# A helical minibinder against a Eubacteriales phosphoesterase

A methionine sits on a helix of the target, a phosphoesterase from Eubacteriales, next to loops bearing tyrosines, histidines and arginines. This site was the subject of a ranked series of variants of a 90-residue minibinder.

Target sequence, possibly a single domain of the protein: MKILIVSDTHKKHDNLVRILEQEENIDLMVHLGDSEGYEDYIAELAGCPLEIVSGNNDFFTDLDREKVLEVGKYQVLITHGHYYYVAMGVEDLKKEALGRGMDIVMFGHTHRPLLDYSKGIVTLNPGSVSFPRQEGRRPSYALMELDQEGEAHFKIKYL

Starting binder: EARLKELLTMMEGRYPEILAEFQDIMANQDDPAFADRGSDLKYESELMMDTGQVLAEEFRREGDPLAIKADEFRKEFKKIADDLQAALDQ

Backbone model:
Amino acid sequence: MKILIVSDTHKKHDNLVRILEQEENIDLMVHLGDSEGYEDYIAELAGCPLEIVSGNNDFFTDLDREKVLEVGKYQVLITHGHYYYVAMGVEDLKKEALGRGMDIVMFGHTHRPLLDYSKGIVTLNPGSVSFPRQEGRRPSYALMELDQEGEAHFKIKYL
Amino acid sequence: EARLKELLTMMEGRYPEILAEFQDIMANQDDPAFADRGSDLKYESELMMDTGQVLAEEFRREGDPLAIKADEFRKEFKKIADDLQAALDQ
Repeated sequence: MKILIVSDTHKKHDNLVRILEQEENIDLMVHLGDSEGYEDYIAELAGCPLEIVSGNNDFFTDLDREKVLEVGKYQVLITHGHYYYVAMGVEDLKKEALGRGMDIVMFGHTHRPLLDYSKGIVTLNPGSVSFPRQEGRRPSYALMELDQEGEAHFKIKYL
Repeated sequence: EARLKELLTMMEGRYPEILAEFQDIMANQDDPAFADRGSDLKYESELMMDTGQVLAEEFRREGDPLAIKADEFRKEFKKIADDLQAALDQ
């Protein structure tokens, strides 16, 4: 099982198209917010099931602010993250997710990739597909893959 | 509650740093790095604005007058972001 995790595409989708051309056998796409009204277009591009949440720039939307997904044996919280103060660090987000019995939390908002295994929860930010803000400014995304034993493996990938 | 005040204190510490960078960027608009510096600070200011909004809502829900202070930071960061956007559009 292979999951593509992207975030913060805003109104620019050329990099998302490139990712979808080069990544094969995607079973699920997760979009962590700030799609700015392009949800239906992103769903068409994905060509697979899409789980998407609203971000801080998603006005007048029917999108859920957050979702809990069951991925194999894992409970996954997906959120844009702004309600958990992720601009100030991930401590509050981790505490919330752990308190709810989550194994994995995925967030966006900062446009900076993060993959952190500390404190009993996997904390993942794929970065921004469109507007990276980390040093080097390479657009980024993440993959989650379940192996034959049902264990999850995560990668941050750059374009 | 105590965590909300800690977050507000962290925001207070960030404000003078962002303001100083803003003033330097605006004083050097002909610098080749202007577009990159301006875009980065605009986005950081938007992150702080959103944090201020959420903090103001939380303090308000608790009836804590610190909601006013958090909302003033939201407004200050919004102004910085808007001014940067206007300069970048020219």

All structures, and all judgments of whether binding rose, fell or held, were computed rather than measured. Each trial made one mutation in the parent, meaning the best design up to that point.

## The binder's two helices

Trial 1 made Y43E in the binder's second helix. The starting design could not be placed reliably on the target, so the partners of its Tyr43 were unknown. With Y43E present, the binder's hold was predicted to loosen. The variant's placement was also uncertain, leaving no contacts to explain the cost of trading an aromatic ring for a charge, and the mutation was dropped.

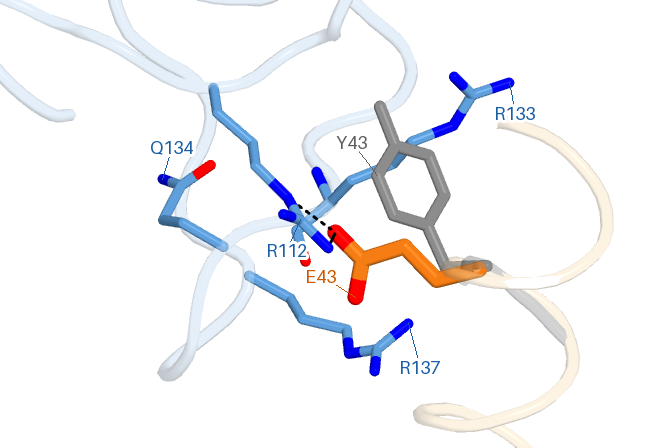
Y43E near target Arg112, Arg133, Gln134 and Arg137, with the old binder laid onto the new pose, the old side chain gray, the new one orange and target residues blue. These views use one predicted model apiece and draw its polar contacts as dashes; the description keeps to bonds found in a majority of the models.

Trial 2 made M11E in the first helix, where the contacts of binder Met11 were likewise unknown. The variant's predicted binding underperformed the parent's. Again there was no trustworthy model of the complex to suggest why, and the starting design remained the parent.

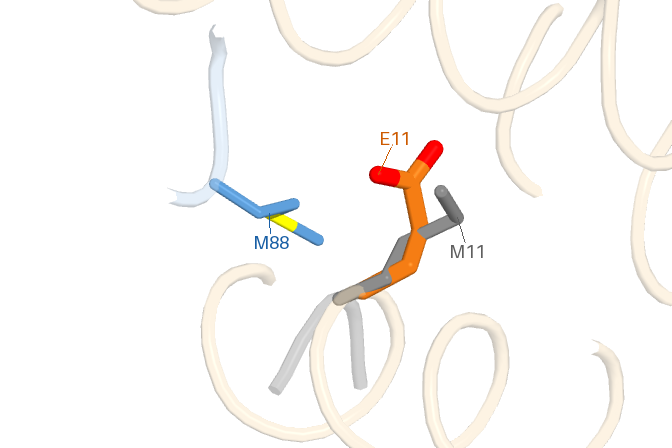
M11E shown with target Met88.

Trial 3 made D50T in the second helix, replacing an aspartate whose partners could not be assigned. This was predicted to leave the binder far better able to bind. The complex could now be modelled with confidence: binder Thr50 hydrogen-bonded to target Asn56 and lay against Asn56, His82 and His109. A carboxylate is costly to strip of water, so a small neutral side chain probably suited this niche much better. D50T was carried forward.

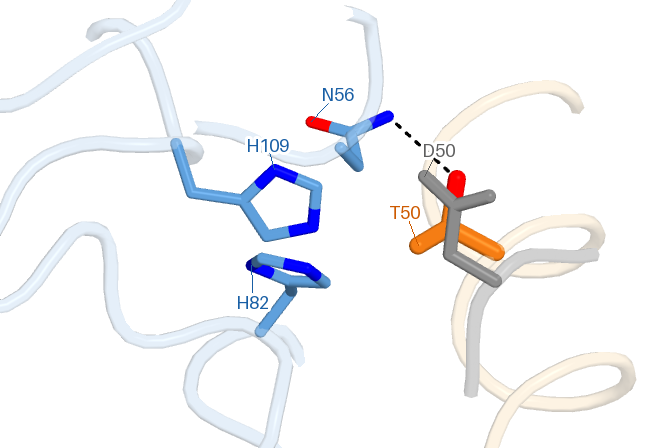
D50T shown with target Asn56, His82 and His109.

## Around target Tyr85, Arg137 and Met88

Trial 4 made E58K in the second helix, where binder Glu58 only grazed target Tyr85. Once introduced, the mutation had essentially no effect on computed binding. Lys58 rested against target Tyr85 and hydrogen-bonded to it and to the backbone of Tyr83. These bonds may have merely replaced bonds to water, and the parent was retained.

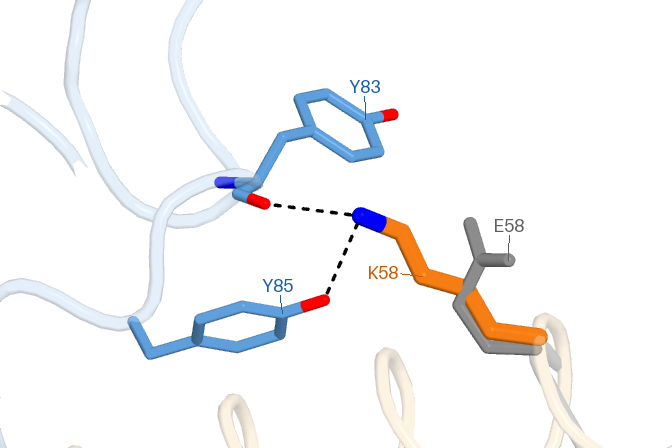
E58K shown with target Tyr83 and Tyr85.

Trial 5 made D36L toward the other end of that helix. Binder Asp36 had leaned on target Arg137, forming a salt bridge and a backbone hydrogen bond with it. After the mutation, the complex was expected to form about as readily. Leu36 kept only the packing against the arginine, which suggested that the polar contacts were worth little or that nonpolar contact made up for them. D36L was not kept.

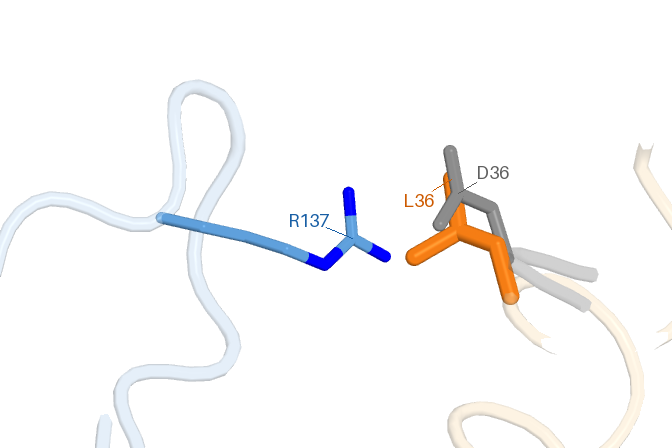
D36L shown with target Arg137.

Trial 6 made M10F in the first helix, where binder Met10 lay against target Met88. Given this mutation, the variant was expected to fall far short of the parent in binding. Phe10 still touched target Met88, but the salt bridge between binder Glu44 and target Arg112 disappeared. A rigid ring in place of a flexible chain may have shifted the binder enough to disturb another part of the interface. The binder kept Met10.

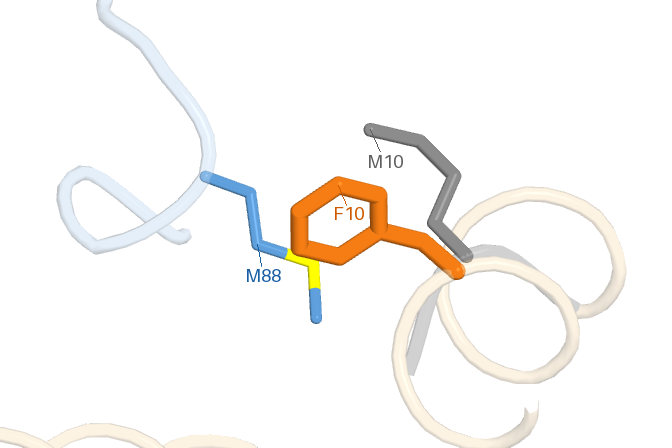
M10F shown with target Met88.

## The target's His111 and Tyr85 loops

Trial 7 made Y43F. In the current parent, binder Tyr43 nestled against target Thr110, His111 and Arg133 and hydrogen-bonded to the backbone of His109 and Thr110. With Y43F in place, the binder's hold was predicted to tighten greatly. Phe43 retained the same packing partners without the hydrogen bonds. The hydroxyl may have cost more to bury than its bonds repaid, or held the ring at an awkward angle. A preference for a nonpolar ring would also fit the earlier result with glutamate. Y43F joined D50T in the parent.

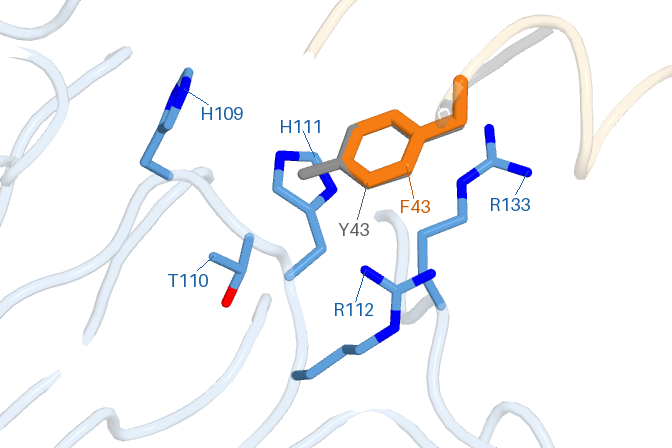
Y43F shown with target His109, Thr110, His111, Arg112 and Arg133.

Trial 8 made L55V in the second helix, where binder Leu55 pressed against target Tyr85. In computed binding, the variant underperformed the parent. Val55 still reached the tyrosine, but binder Leu4 lost its own contact with it. The shorter, beta-branched side chain probably altered how the two helices met around that ring, and it was set aside.

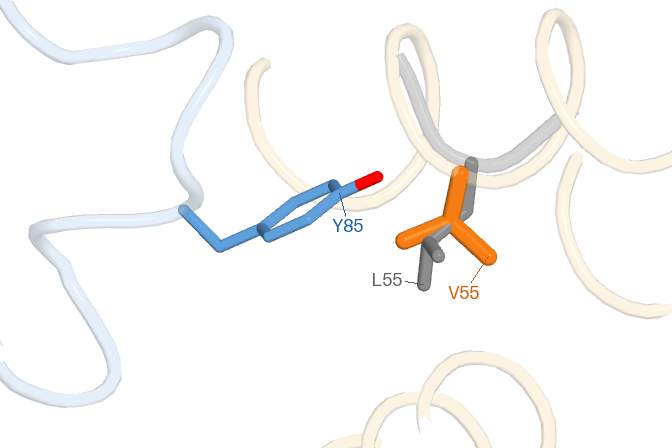
L55V shown with target Tyr85.

Trial 9 made E58F, returning to the binder glutamate that brushed target Tyr85. The calculation left this variant far less able to bind, and it was discarded. Phe58 made fuller contact with the tyrosine, so the contacts did not explain the loss. Since lysine had been tolerated, the ring's bulk or hydrophobicity was a likelier cause than the missing negative charge.

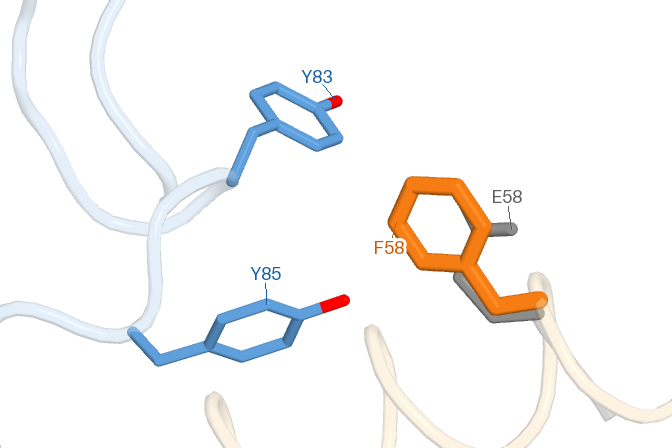
E58F shown with target Tyr83 and Tyr85.

## The target's charged patches and Tyr85

Trial 10 made R3E in the first helix, where binder Arg3 formed a salt bridge with target Asp92. When introduced, the mutation severely impaired predicted binding. Glu3 paired with target Lys95 but also sat close to the negative charge of Asp92. Repulsion, together with loss of the original bridge, probably outweighed the new pairing. The binder kept Arg3.

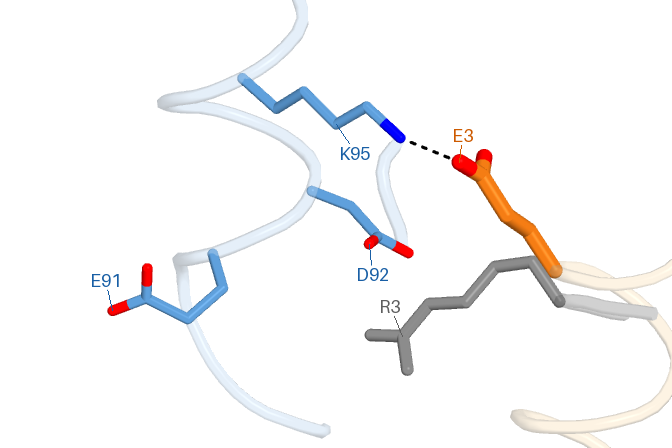
R3E shown with target Glu91, Asp92 and Lys95.

Trial 11 made L55R, again replacing the binder leucine that lay against target Tyr85. With this change, the complex was expected to form far less readily. The variant could no longer be positioned reliably, so its contacts were unknown. Taken with the valine result, this suggested that the position needed both leucine's shape and its nonpolar character. The parent stood.

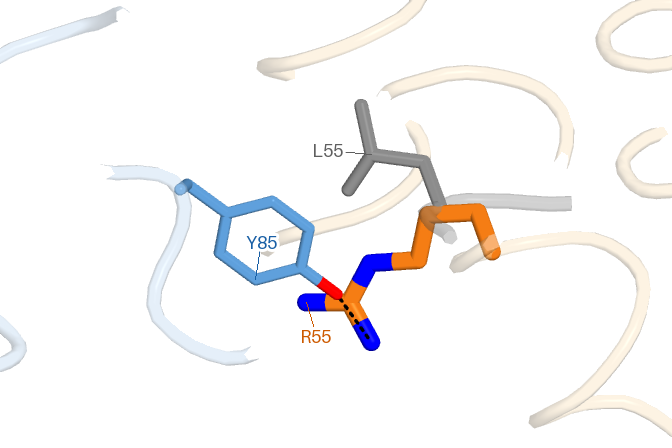
L55R shown with target Tyr85.

Trial 12 made D40N in the second helix, where binder Asp40 formed salt bridges with target Arg133 and Arg137. Given D40N, the variant was expected to roughly equal the parent in binding. Asn40 hydrogen-bonded to target Arg137, while binder Arg3 gained a salt bridge with target Glu91. Either a neutral polar group sufficed or the distant gain offset the local loss, and the trial could not separate these readings. D40N was not carried forward.

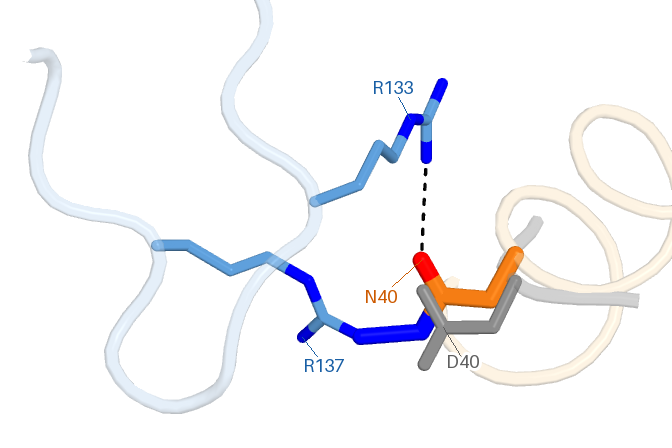
D40N shown with target Arg133 and Arg137.

## The target's Met88 helix and Asn56 loop

Trial 13 made M11L in the first helix, where binder Met11 had only glancing contact with target Met88. Provided M11L was present, the binder's hold was predicted to tighten. Leu11 touched the target methionine just as lightly, so the contacts offered no explanation. Leucine may have steadied the helix or the binder's own hydrophobic packing, which would also fit glutamate's poorer showing here. M11L entered the parent.

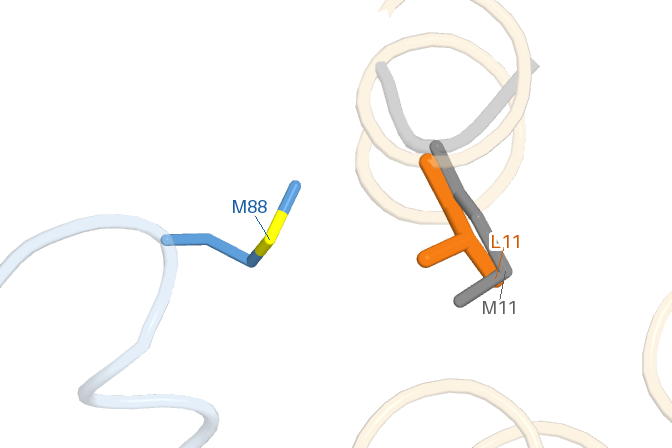
M11L shown with target Met88.

Trial 14 made L7H one helical turn away, where binder Leu7 contacted target Tyr85 and Met88. The variant's modelled binding trailed the parent's. His7 stayed against target Tyr85 and gained a hydrogen bond to Asp92, but lost touch with Met88. The polar bond apparently did not replace the nonpolar contact spanning the tyrosine and methionine, and the binder kept Leu7.

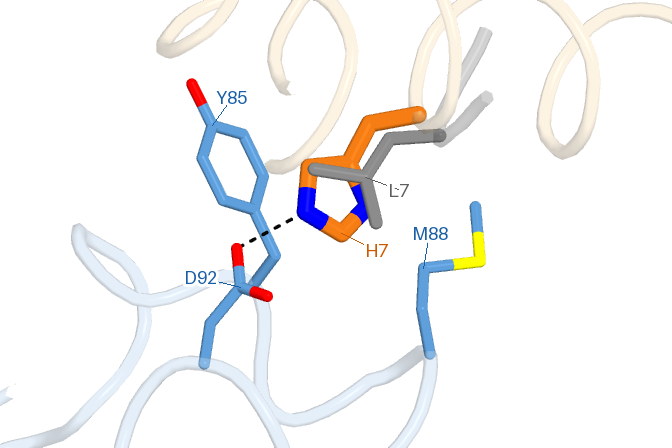
L7H shown with target Tyr85, Met88 and Asp92.

Trial 15 made T50V. Binder Thr50 had hydrogen-bonded to target Asn56 while fitting against Asn56, His82 and His109. The mutation was predicted to leave the binder about as able to bind as before. Val50, nearly the same shape, preserved the packing without the hydrogen bond. Threonine's advantage over aspartate therefore probably came from its shape and lack of charge more than from its hydroxyl. The parent was unchanged.

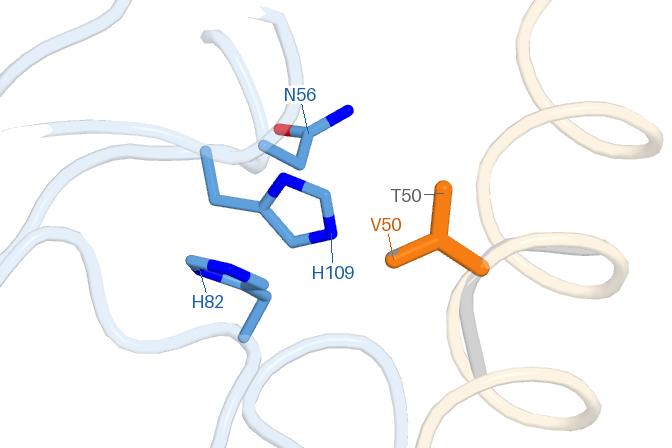
T50V shown with target Asn56, His82 and His109.

## The whole interface

The best design was the trial 13 variant, carrying D50T, Y43F and M11L. It ranked far above the start in predicted binding, and its interface was modelled with confidence.

Final binder: EARLKELLTMLEGRYPEILAEFQDIMANQDDPAFADRGSDLKFESELMMTTGQVLAEEFRREGDPLAIKADEFRKEFKKIADDLQAALDQ

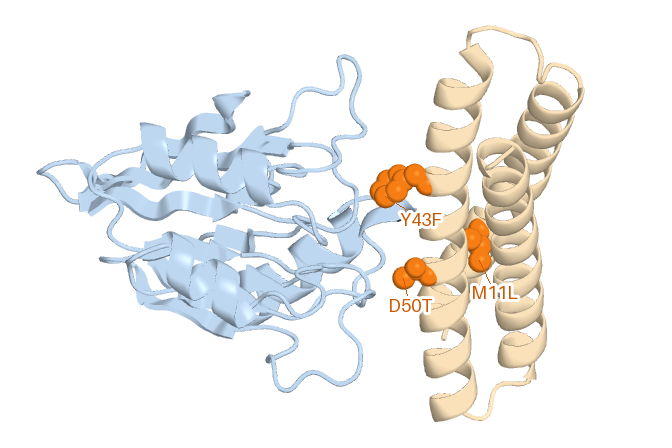
The final complex, with the target pale blue, the binder pale orange and the side chains that differ from the start as orange spheres.

Against the target's histidine-bearing loops, the predictions favored uncharged, well-fitting side chains: threonine or valine at binder position 50, and phenylalanine at position 43. Acidic residues fared worse at both, and neither position appeared to need a side-chain hydrogen bond.

Around target Tyr85 and Met88, they favored nonpolar, nonaromatic side chains, namely binder Leu7, Met10 and Leu55, with Leu11 at the margin. Binder Leu4, Met48, Thr51 and Val54 also covered this patch, and Leu47 met target Ala87 and His109, though none of these was varied.

Among the charges, the clearest preference was for arginine over glutamate at binder position 3, facing target Glu91 and Asp92. Binder Asp36, Ser39, Asp40 and Glu44 engaged the target's arginines, although either aspartate could individually lose its charge with little predicted effect.

Overall, the predictions favored preserving close nonpolar packing over adding hydrogen bonds. They argued against an acid facing target Asp92, phenylalanine at binder position 10 or 58, histidine at 7, glutamate at 11, and a shorter or charged side chain at 55.